# Reading a minibinder interface on a SAICAR synthetase domain

The surface this binder covers is mostly helical: a patch of aromatic and small side chains, bordered by charged residues and loops. It belongs to a SAICAR synthetase/ADE2 N-terminal domain-containing protein from Ignavibacterium.

Target sequence: MLETILHSQPIDEKYIQVEYTDTVTIDKKKIKVKEIGEKTCELSHFFFEYATGFQIPTAYVKKDDKTILKFVNHKPFPFYVKILNRADKRIAKIFGLKENTELKLPVFEFHYGEGKDTLISESHLISFDLCNQEDMKIILRISSKVNAVLKSFFERRNEILSQLSCTFGKFEEKIYLSGDFSPFGLKVYPREENKKWVDPERMSTPAEIKKYTDFLFNIVSPK

Starting binder, 65 residues in three helices: QKLSKKEKEKLKEHFRNDIKDFDKEELKSMLKFFRSEDGGDFDDEYLKLYIEVIEELLEELDEKE

Predicted complex (target, then binder):
């Protein structure tokens, strides 16, 4: 499991600051990836601003520094939504498809816990009180809108959004998108061969993670 | 960027599937955003196709009223 270590710090009862660090966790090990905190912050800032342009409710408020975003003080949901626009290895095997086959409709998966076997059903969400049914419907609707908006963003730039991972939080009874616009939540494939690209499903070293992060950063940079 | 007729049809079909369950306000918001990015000297075929799909869906919703 790859994830960026973030530090959140409350400002007051309404707001928190989230700092993006240079530390990444791979299989419970912490490694440093030079400048990844600043670049992930810039990527997250860009896509939160982009989503806001479509009036998608986000916890993001503004950028406070090179590595710090300001968020509403939301209470996180303990699961995330993984959206697949193309078949991954598991789906390909189950349904007899070639890996990376374009899906007619996006597949929405709920993921909870740590390790390799995180996939759960809607029934698990309800039975174990991870989410109520009304909140689940809202989360899926926001996820669908975010996926459509980002999928088209990358398509216009000759890139493929293969997977998107969405996280959510609740603040004052309203549900907000809170992530994940990092190199670990955005699985992007070039439509044409690109020597600056690393497969985000297989990246594991600091150099590979930096290379993929730089690939994403170049897509959102002005030309 | 020039798309064949078959590629245009496939792109429109997939985009339609991505947004077919959006309500009127969501579609209007998306349309406003895409129209604000339309224009300039070069032709963005993707943007034009996205706008077409949104307009078609809005018209369908108006007819169901």
């Amino acid at each position: 499991m790859l994830e960026t270590i973030l530090h959140s710090q409350p400002i007051d009862e309404k707001y928190i600051q989230v700092e993006y660090t240079d530390t990444v966790t791979i299989d419970k090990k912490k490694i440093k990836v030079k400048e990844i905190g600043e670049k992930t912050c810039e990527l997250s800032h860009f896509f939160f601003e982009y989503a806001t342009g479509f009036q998608i409710p986000t916890a993001y408020v503004k950028k406070d520094d090179k590595t710090i975003l300001k968020f509403v003080n939301h209470k996180p949901f303990p699961f995330y939504v993984k959206i697949l626009n193309r078949a991954d290895k598991r789906i390909a095997k189950i349904f007899g498809l070639k890996e990376n086959t374009e899906l007619k409709l996006p597949v929405f998966e709920f993921h909870y816990g740590e390790g390799k076997d995180t996939l759960i059903s809607e029934s698990h969400l309800i039975s174990f009180d991870l989410c109520n049914q009304e909140d689940m419907k809202i989360i899926l609707r926001i996820s669908s809108k975010v996926n459509a908006v980002l999928k088209s963003f990358f398509e216009r730039r000759n890139e493929i959004l293969s997977q998107l991972s969405c996280t959510f939080g609740k603040f004052e009874e309203k549900i907000y998108l809170s992530g994940d616009f990092s190199p670990f939540g955005l699985k992007v494939y070039p439509r044409e061969e690109n020597k600056k690209w690393v497969d985000p499903e297989r990246m594991s070293t600091p150099a590979e993670i930096k290379k993929y992060t730089d690939f994403l950063f170049n897509i959102v940079s002005p030309k | 960027q020039k798309l064949s007729k078959k590629e245009k049809e496939k792109l429109k079909e997939h985009f339609r599937n991505d947004i077919k369950d959006f309500d009127k306000e969501e579609l209007k918001s998306m349309l406003k955003f895409f129209r604000s990015e339309d224009g300039g000297d070069f032709d963005d075929e993707y943007l034009k196709l996205y706008i077409e799909v949104i307009e078609e869906l809005l018209e369908e919703l108006d007819e169901k009223e």

All structures and binding effects here come from computer prediction, with no laboratory testing. In each round, a script makes substitutions in the parent, the best design so far.

Round 1. What do Glu13Lys and Asp44Glu do to the starting binder? Prediction: affinity falls sharply. In the parent, Glu13 has no stable target contact, while Asp44 in helix 3 forms a salt bridge with target Arg156. The variant cannot be placed reliably, so whether the charge reversal or the longer acid is responsible remains open.

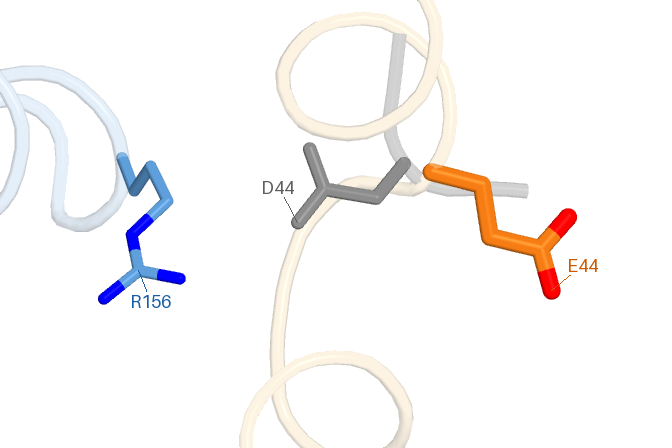
Asp44Glu beside target Arg156, with the old side chain in gray, the new one in orange and target residues in blue. Here and below, any dashes link polar atoms that lie close in one sampled model; a bond that most other predictions lack is treated as absent in the text.

Round 2. How do Phe33Trp and Tyr50Glu fare? Prediction: this is a poorer binder. Trp33 in helix 2 keeps the phenylalanine's contacts with target Tyr50, Gly53 and Phe54. In helix 3, the binder's own Tyr50 lies against target Ser152 and Arg156 and hydrogen-bonds to Glu155. Glu50 pairs with Arg156 but brings negative charge near Glu155, and binder Asp44 loses its salt bridge, which may outweigh the gain.

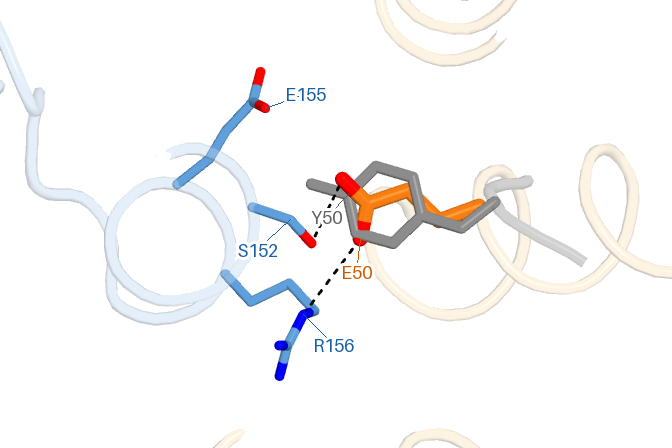
Tyr50Glu with target Ser152, Glu155 and Arg156.

Round 3. What follows from Leu11Gly with Leu47Asp? Prediction: affinity drops steeply. Leu11 in helix 1 rests on target Glu155, and Leu47 in helix 3 grazes target Arg156. No dependable pose emerges for the variant. Both substitutions remove hydrophobic bulk and favor helices less than leucine does, so the binder's fold may suffer.

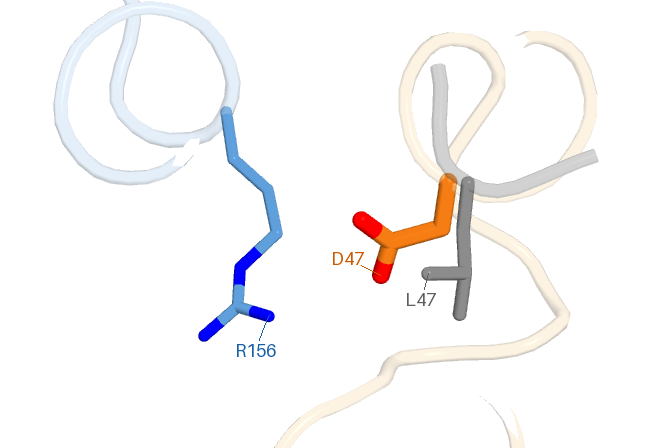
Leu47Asp near target Arg156.

Round 4. Where do Phe34Tyr and Tyr46Ile leave the design? Prediction: affinity is essentially unchanged, and the parent stays. Tyr34 in helix 2 still leans on target Phe54, and Ile46 in helix 3 still meets target Glu155 and Arg156. Preserved packing seems sufficient here, even without a ring at 46.

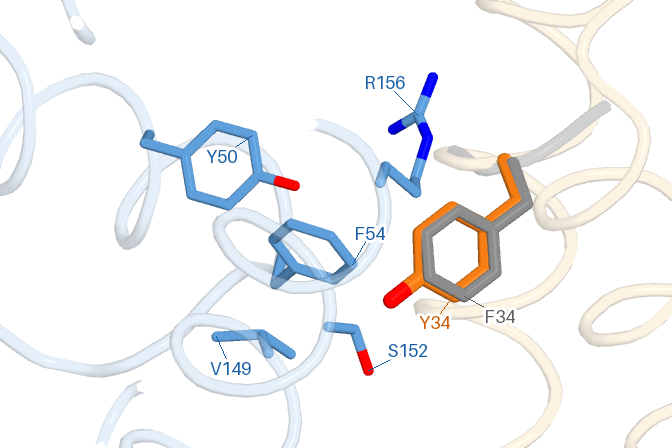
Phe34Tyr among target Tyr50, Phe54, Val149, Ser152 and Arg156.

Round 5. What happens with Asp18Tyr and Phe22Asp? Prediction: the variant is a much poorer binder. Asp18 in helix 1 touches target Ala148 and forms a salt bridge with Lys151, while Phe22 in the following loop lies against target Lys145. The variant's pose is uncertain, but removing both a charge partner and a nonpolar surface could plausibly undo this region.

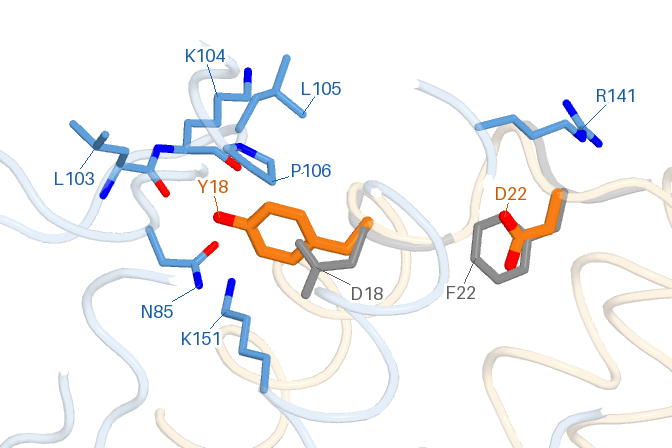
Asp18Tyr and Phe22Asp, overlaid on the parent's pose, with target residues including Pro106, Arg141 and Lys151.

Round 6. How does the binder respond to His14Lys and Tyr50Ser? Prediction: affinity falls a long way. His14 in helix 1 hydrogen-bonds to target Glu102, and binder Tyr50 spans target Ser152, Glu155 and Arg156. Serine is probably too small to cover that surface, but without a trustworthy pose neither substitution can be singled out.

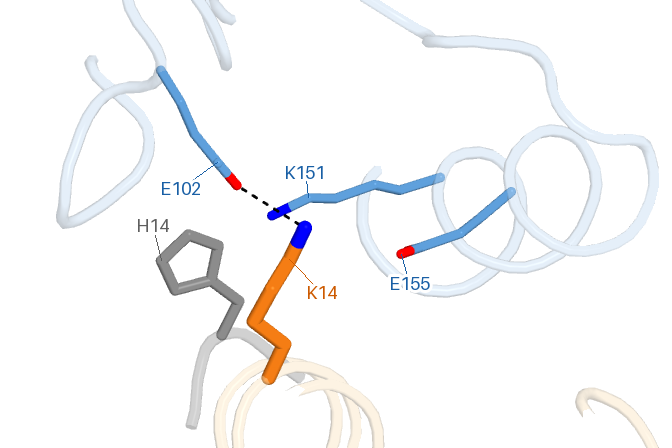
His14Lys with target Glu102, Lys151 and Glu155.

Round 7. What comes of His14Asp with Phe33Ile? Prediction: affinity rises, and this variant becomes the parent. Asp14 gives up the hydrogen bond to target Glu102 and sets like charges together. Ile33 keeps target Gly53 and Phe54 but leaves target Tyr50. Those changes do not explain the gain. A subtle repositioning might, since binder Phe15 now reaches target Ser152 and binder Phe22 reaches target Ala148.

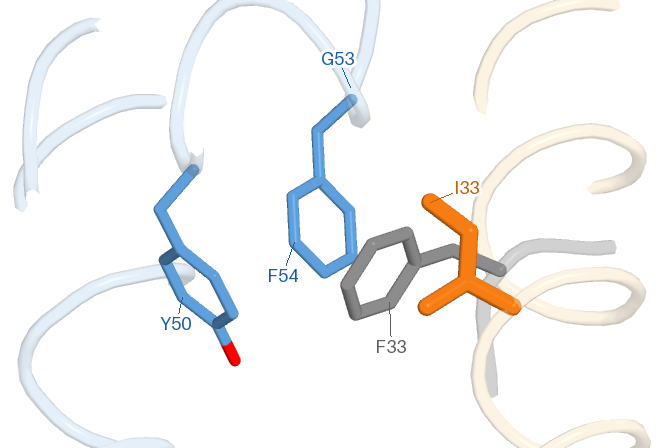
Phe33Ile beside target Tyr50, Gly53 and Phe54.

Round 8. What is the effect of Asp23Phe and Met30Gln? Prediction: a large loss of affinity. Loop residue Asp23 only brushes target Arg141, whereas Met30 in helix 2 sits against target Phe54. The variant finds no convincing pose. A polar amide may suit that aromatic surface less than methionine does, though Phe23 could also contribute.

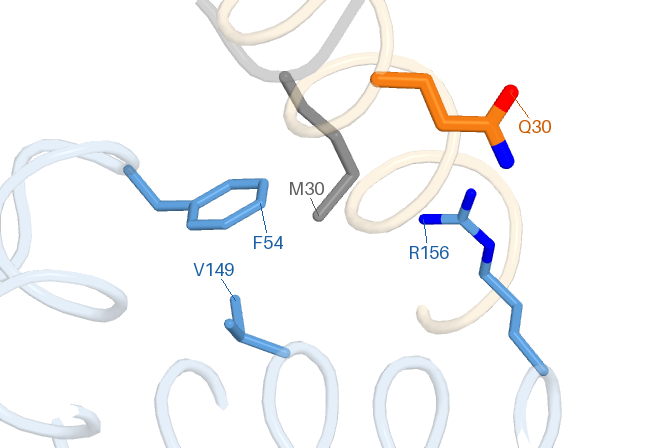
Met30Gln, overlaid on the parent's pose, with target Phe54, Val149 and Arg156.

Round 9. What does Phe15Lys do alone? Prediction: it makes a poorer binder. Phe15 in helix 1 covers target Ser152. Lysine trades that for a salt bridge with target Glu155, while approaching the like-charged Lys151. Binder Leu11 and Tyr50 also lose their contacts with Glu155. Nonpolar packing appears more valuable here than the new ion pair.

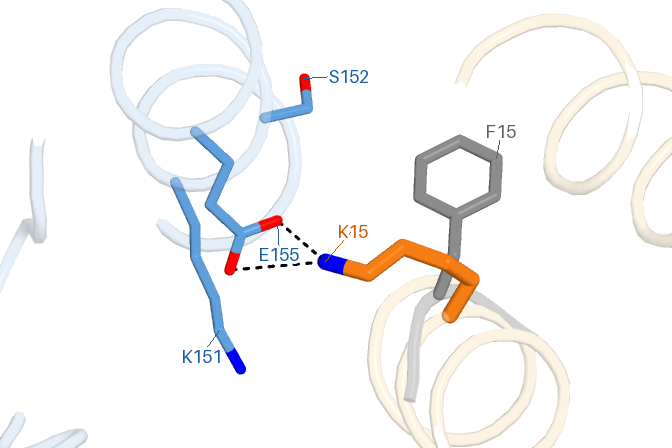
Phe15Lys with target Lys151, Ser152 and Glu155.

Round 10. How about Gln1Thr? Prediction: affinity holds about level, and the parent is kept. The terminal glutamine just skims target Asn158, and threonine makes no lasting contact, so there is probably little to lose.

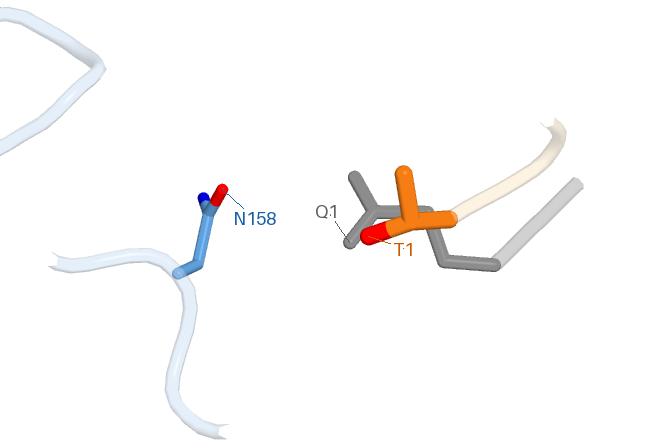
Gln1Thr near target Asn158.

Round 11. What does Ser29Asn bring? Prediction: a better binder, which is carried forward. In helix 2, both side chains hydrogen-bond to the backbone of target Gly53 and touch Gln55. Elsewhere, binder Asp21 gains a hydrogen bond to target Ser144, while binder Glu26 loses its salt bridge with target Arg141. The gain belongs to asparagine, perhaps through its longer reach, but the contacts offer no clear reason.

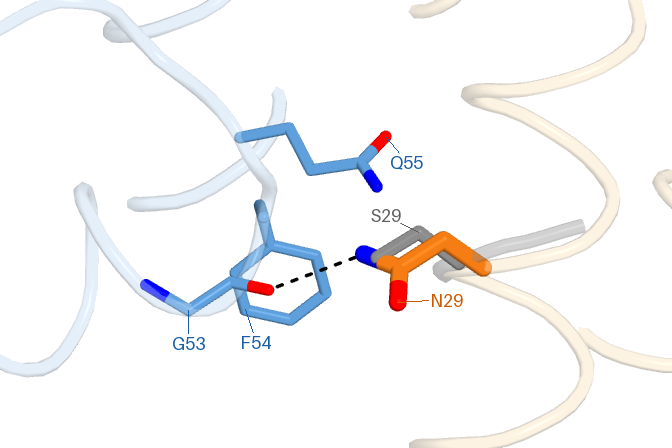
Ser29Asn with target Gly53, Phe54 and Gln55.

Round 12. How do Phe42Ile and Tyr50His compare with the parent? Prediction: affinity rises, and both substitutions are kept. Loop residue Phe42 has no consistent target contact, but Ile42 settles against target Arg157. His50 packs against target Ser152, Glu155 and Arg156 and hydrogen-bonds to the first two. A compact ring able to donate and accept hydrogen bonds may suit this polar site, although either substitution could supply the gain.

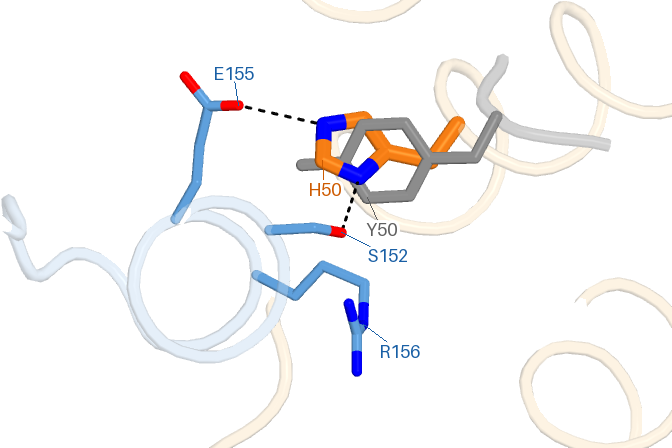
Tyr50His with target Ser152, Glu155 and Arg156.

Round 13. What results from Gln1Lys and His50Arg? Prediction: affinity declines sharply. Lys1 loses the glutamine's faint target contacts. Arg50 still hydrogen-bonds to target Ser152 and forms a salt bridge with Glu155, but no longer rests on Arg156. Binder Leu11, Phe15 and Phe22 each lose packing too. Given round 10, the long arginine is the likelier cause, though it is not tested alone.

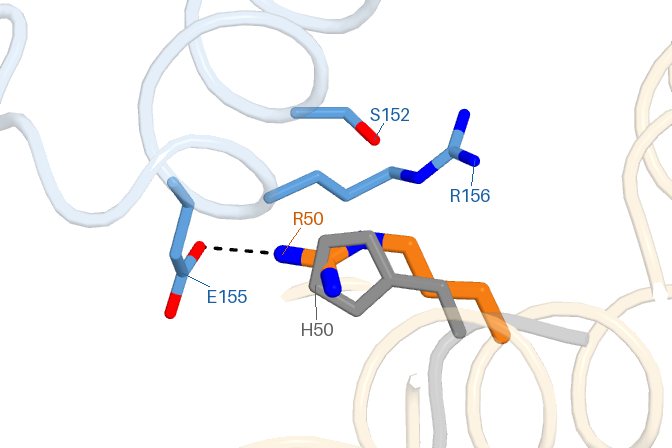
His50Arg with target Ser152, Glu155 and Arg156.

Round 14. And Ile33Glu with Tyr46Glu? Prediction: a far poorer binder. Glu33 puts a charge where isoleucine meets target Phe54. Glu46 stays against the acidic target Glu155 and loses the tyrosine's packing and hydrogen bond with target Arg191. Binder His50 also loses its hydrogen bond to Glu155. Both sites may prefer uncharged side chains.

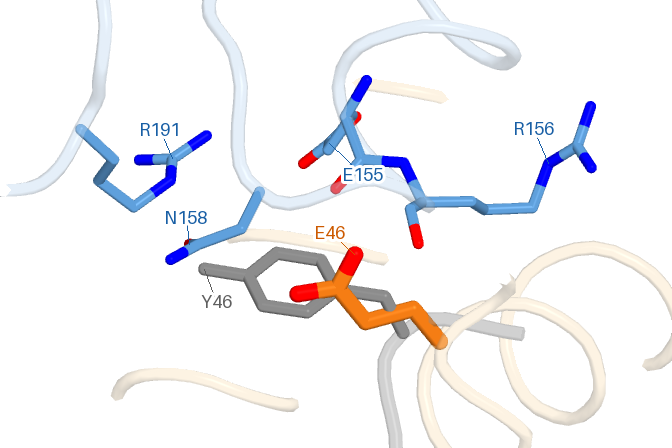
Tyr46Glu with target Glu155, Arg156, Asn158 and Arg191.

Round 15. What does Lys20Phe change? Prediction: affinity stays much the same, and the parent is retained. Neither side chain at this loop position makes a persistent target contact, which likely explains the indifference.

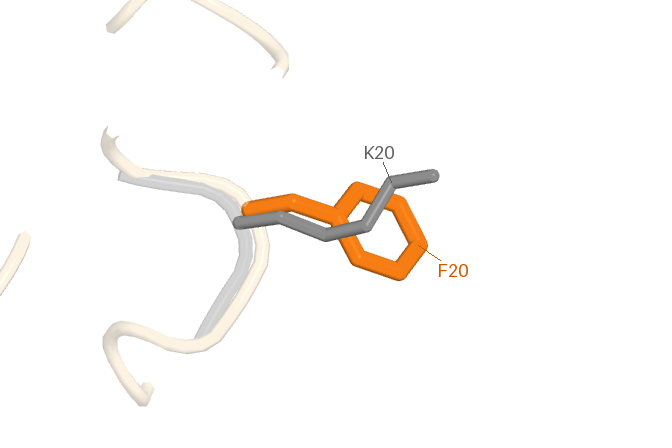
Lys20Phe, with no target residue close enough to draw.

The best design overall comes from round 12 and carries His14Asp, Ser29Asn, Phe33Ile, Phe42Ile and Tyr50His. It is a much better predicted binder than the start, with a confidently modelled interface.

Final binder sequence: QKLSKKEKEKLKEDFRNDIKDFDKEELKNMLKIFRSEDGGDIDDEYLKLHIEVIEELLEELDEKE

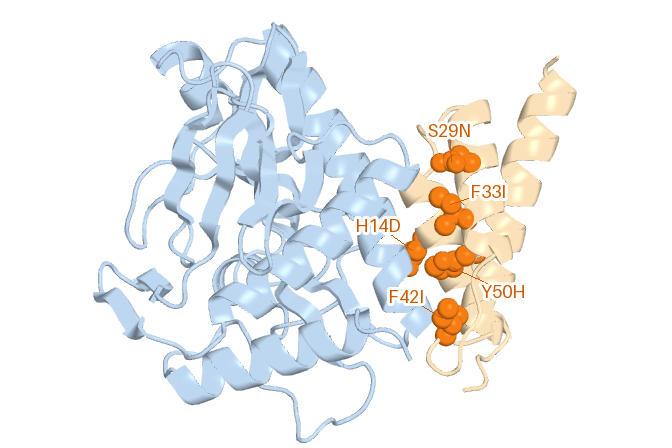
The final complex, with the target in pale blue, the binder in pale orange and side chains that differ from the start as orange spheres.

What does this target want? The predictions favor nonpolar side chains at binder positions 30, 33 and 34 around target Phe54, and phenylalanines at 15 and 22, against target Ser152 and the Lys145, Ala148 and Val149 patch respectively. Asparagine is preferred to serine at 29. Along target Ser152 to Arg157, they favor histidine at 50 together with isoleucine at 42, and an uncharged, bulky residue at 46. Binder Asp18, Glu26 and Glu37 supply acidic partners for target Lys151, Lys145 and the Arg156/Arg157 pair, respectively.

The predictions argue against trading packing for charge, most directly at binder position 15. Paired substitutions suggest the same at 22, 33, 46 and 50, and caution against stripping the leucines at 11 and 47. Even when a new salt bridge forms, it does not appear to repay the packing lost around it.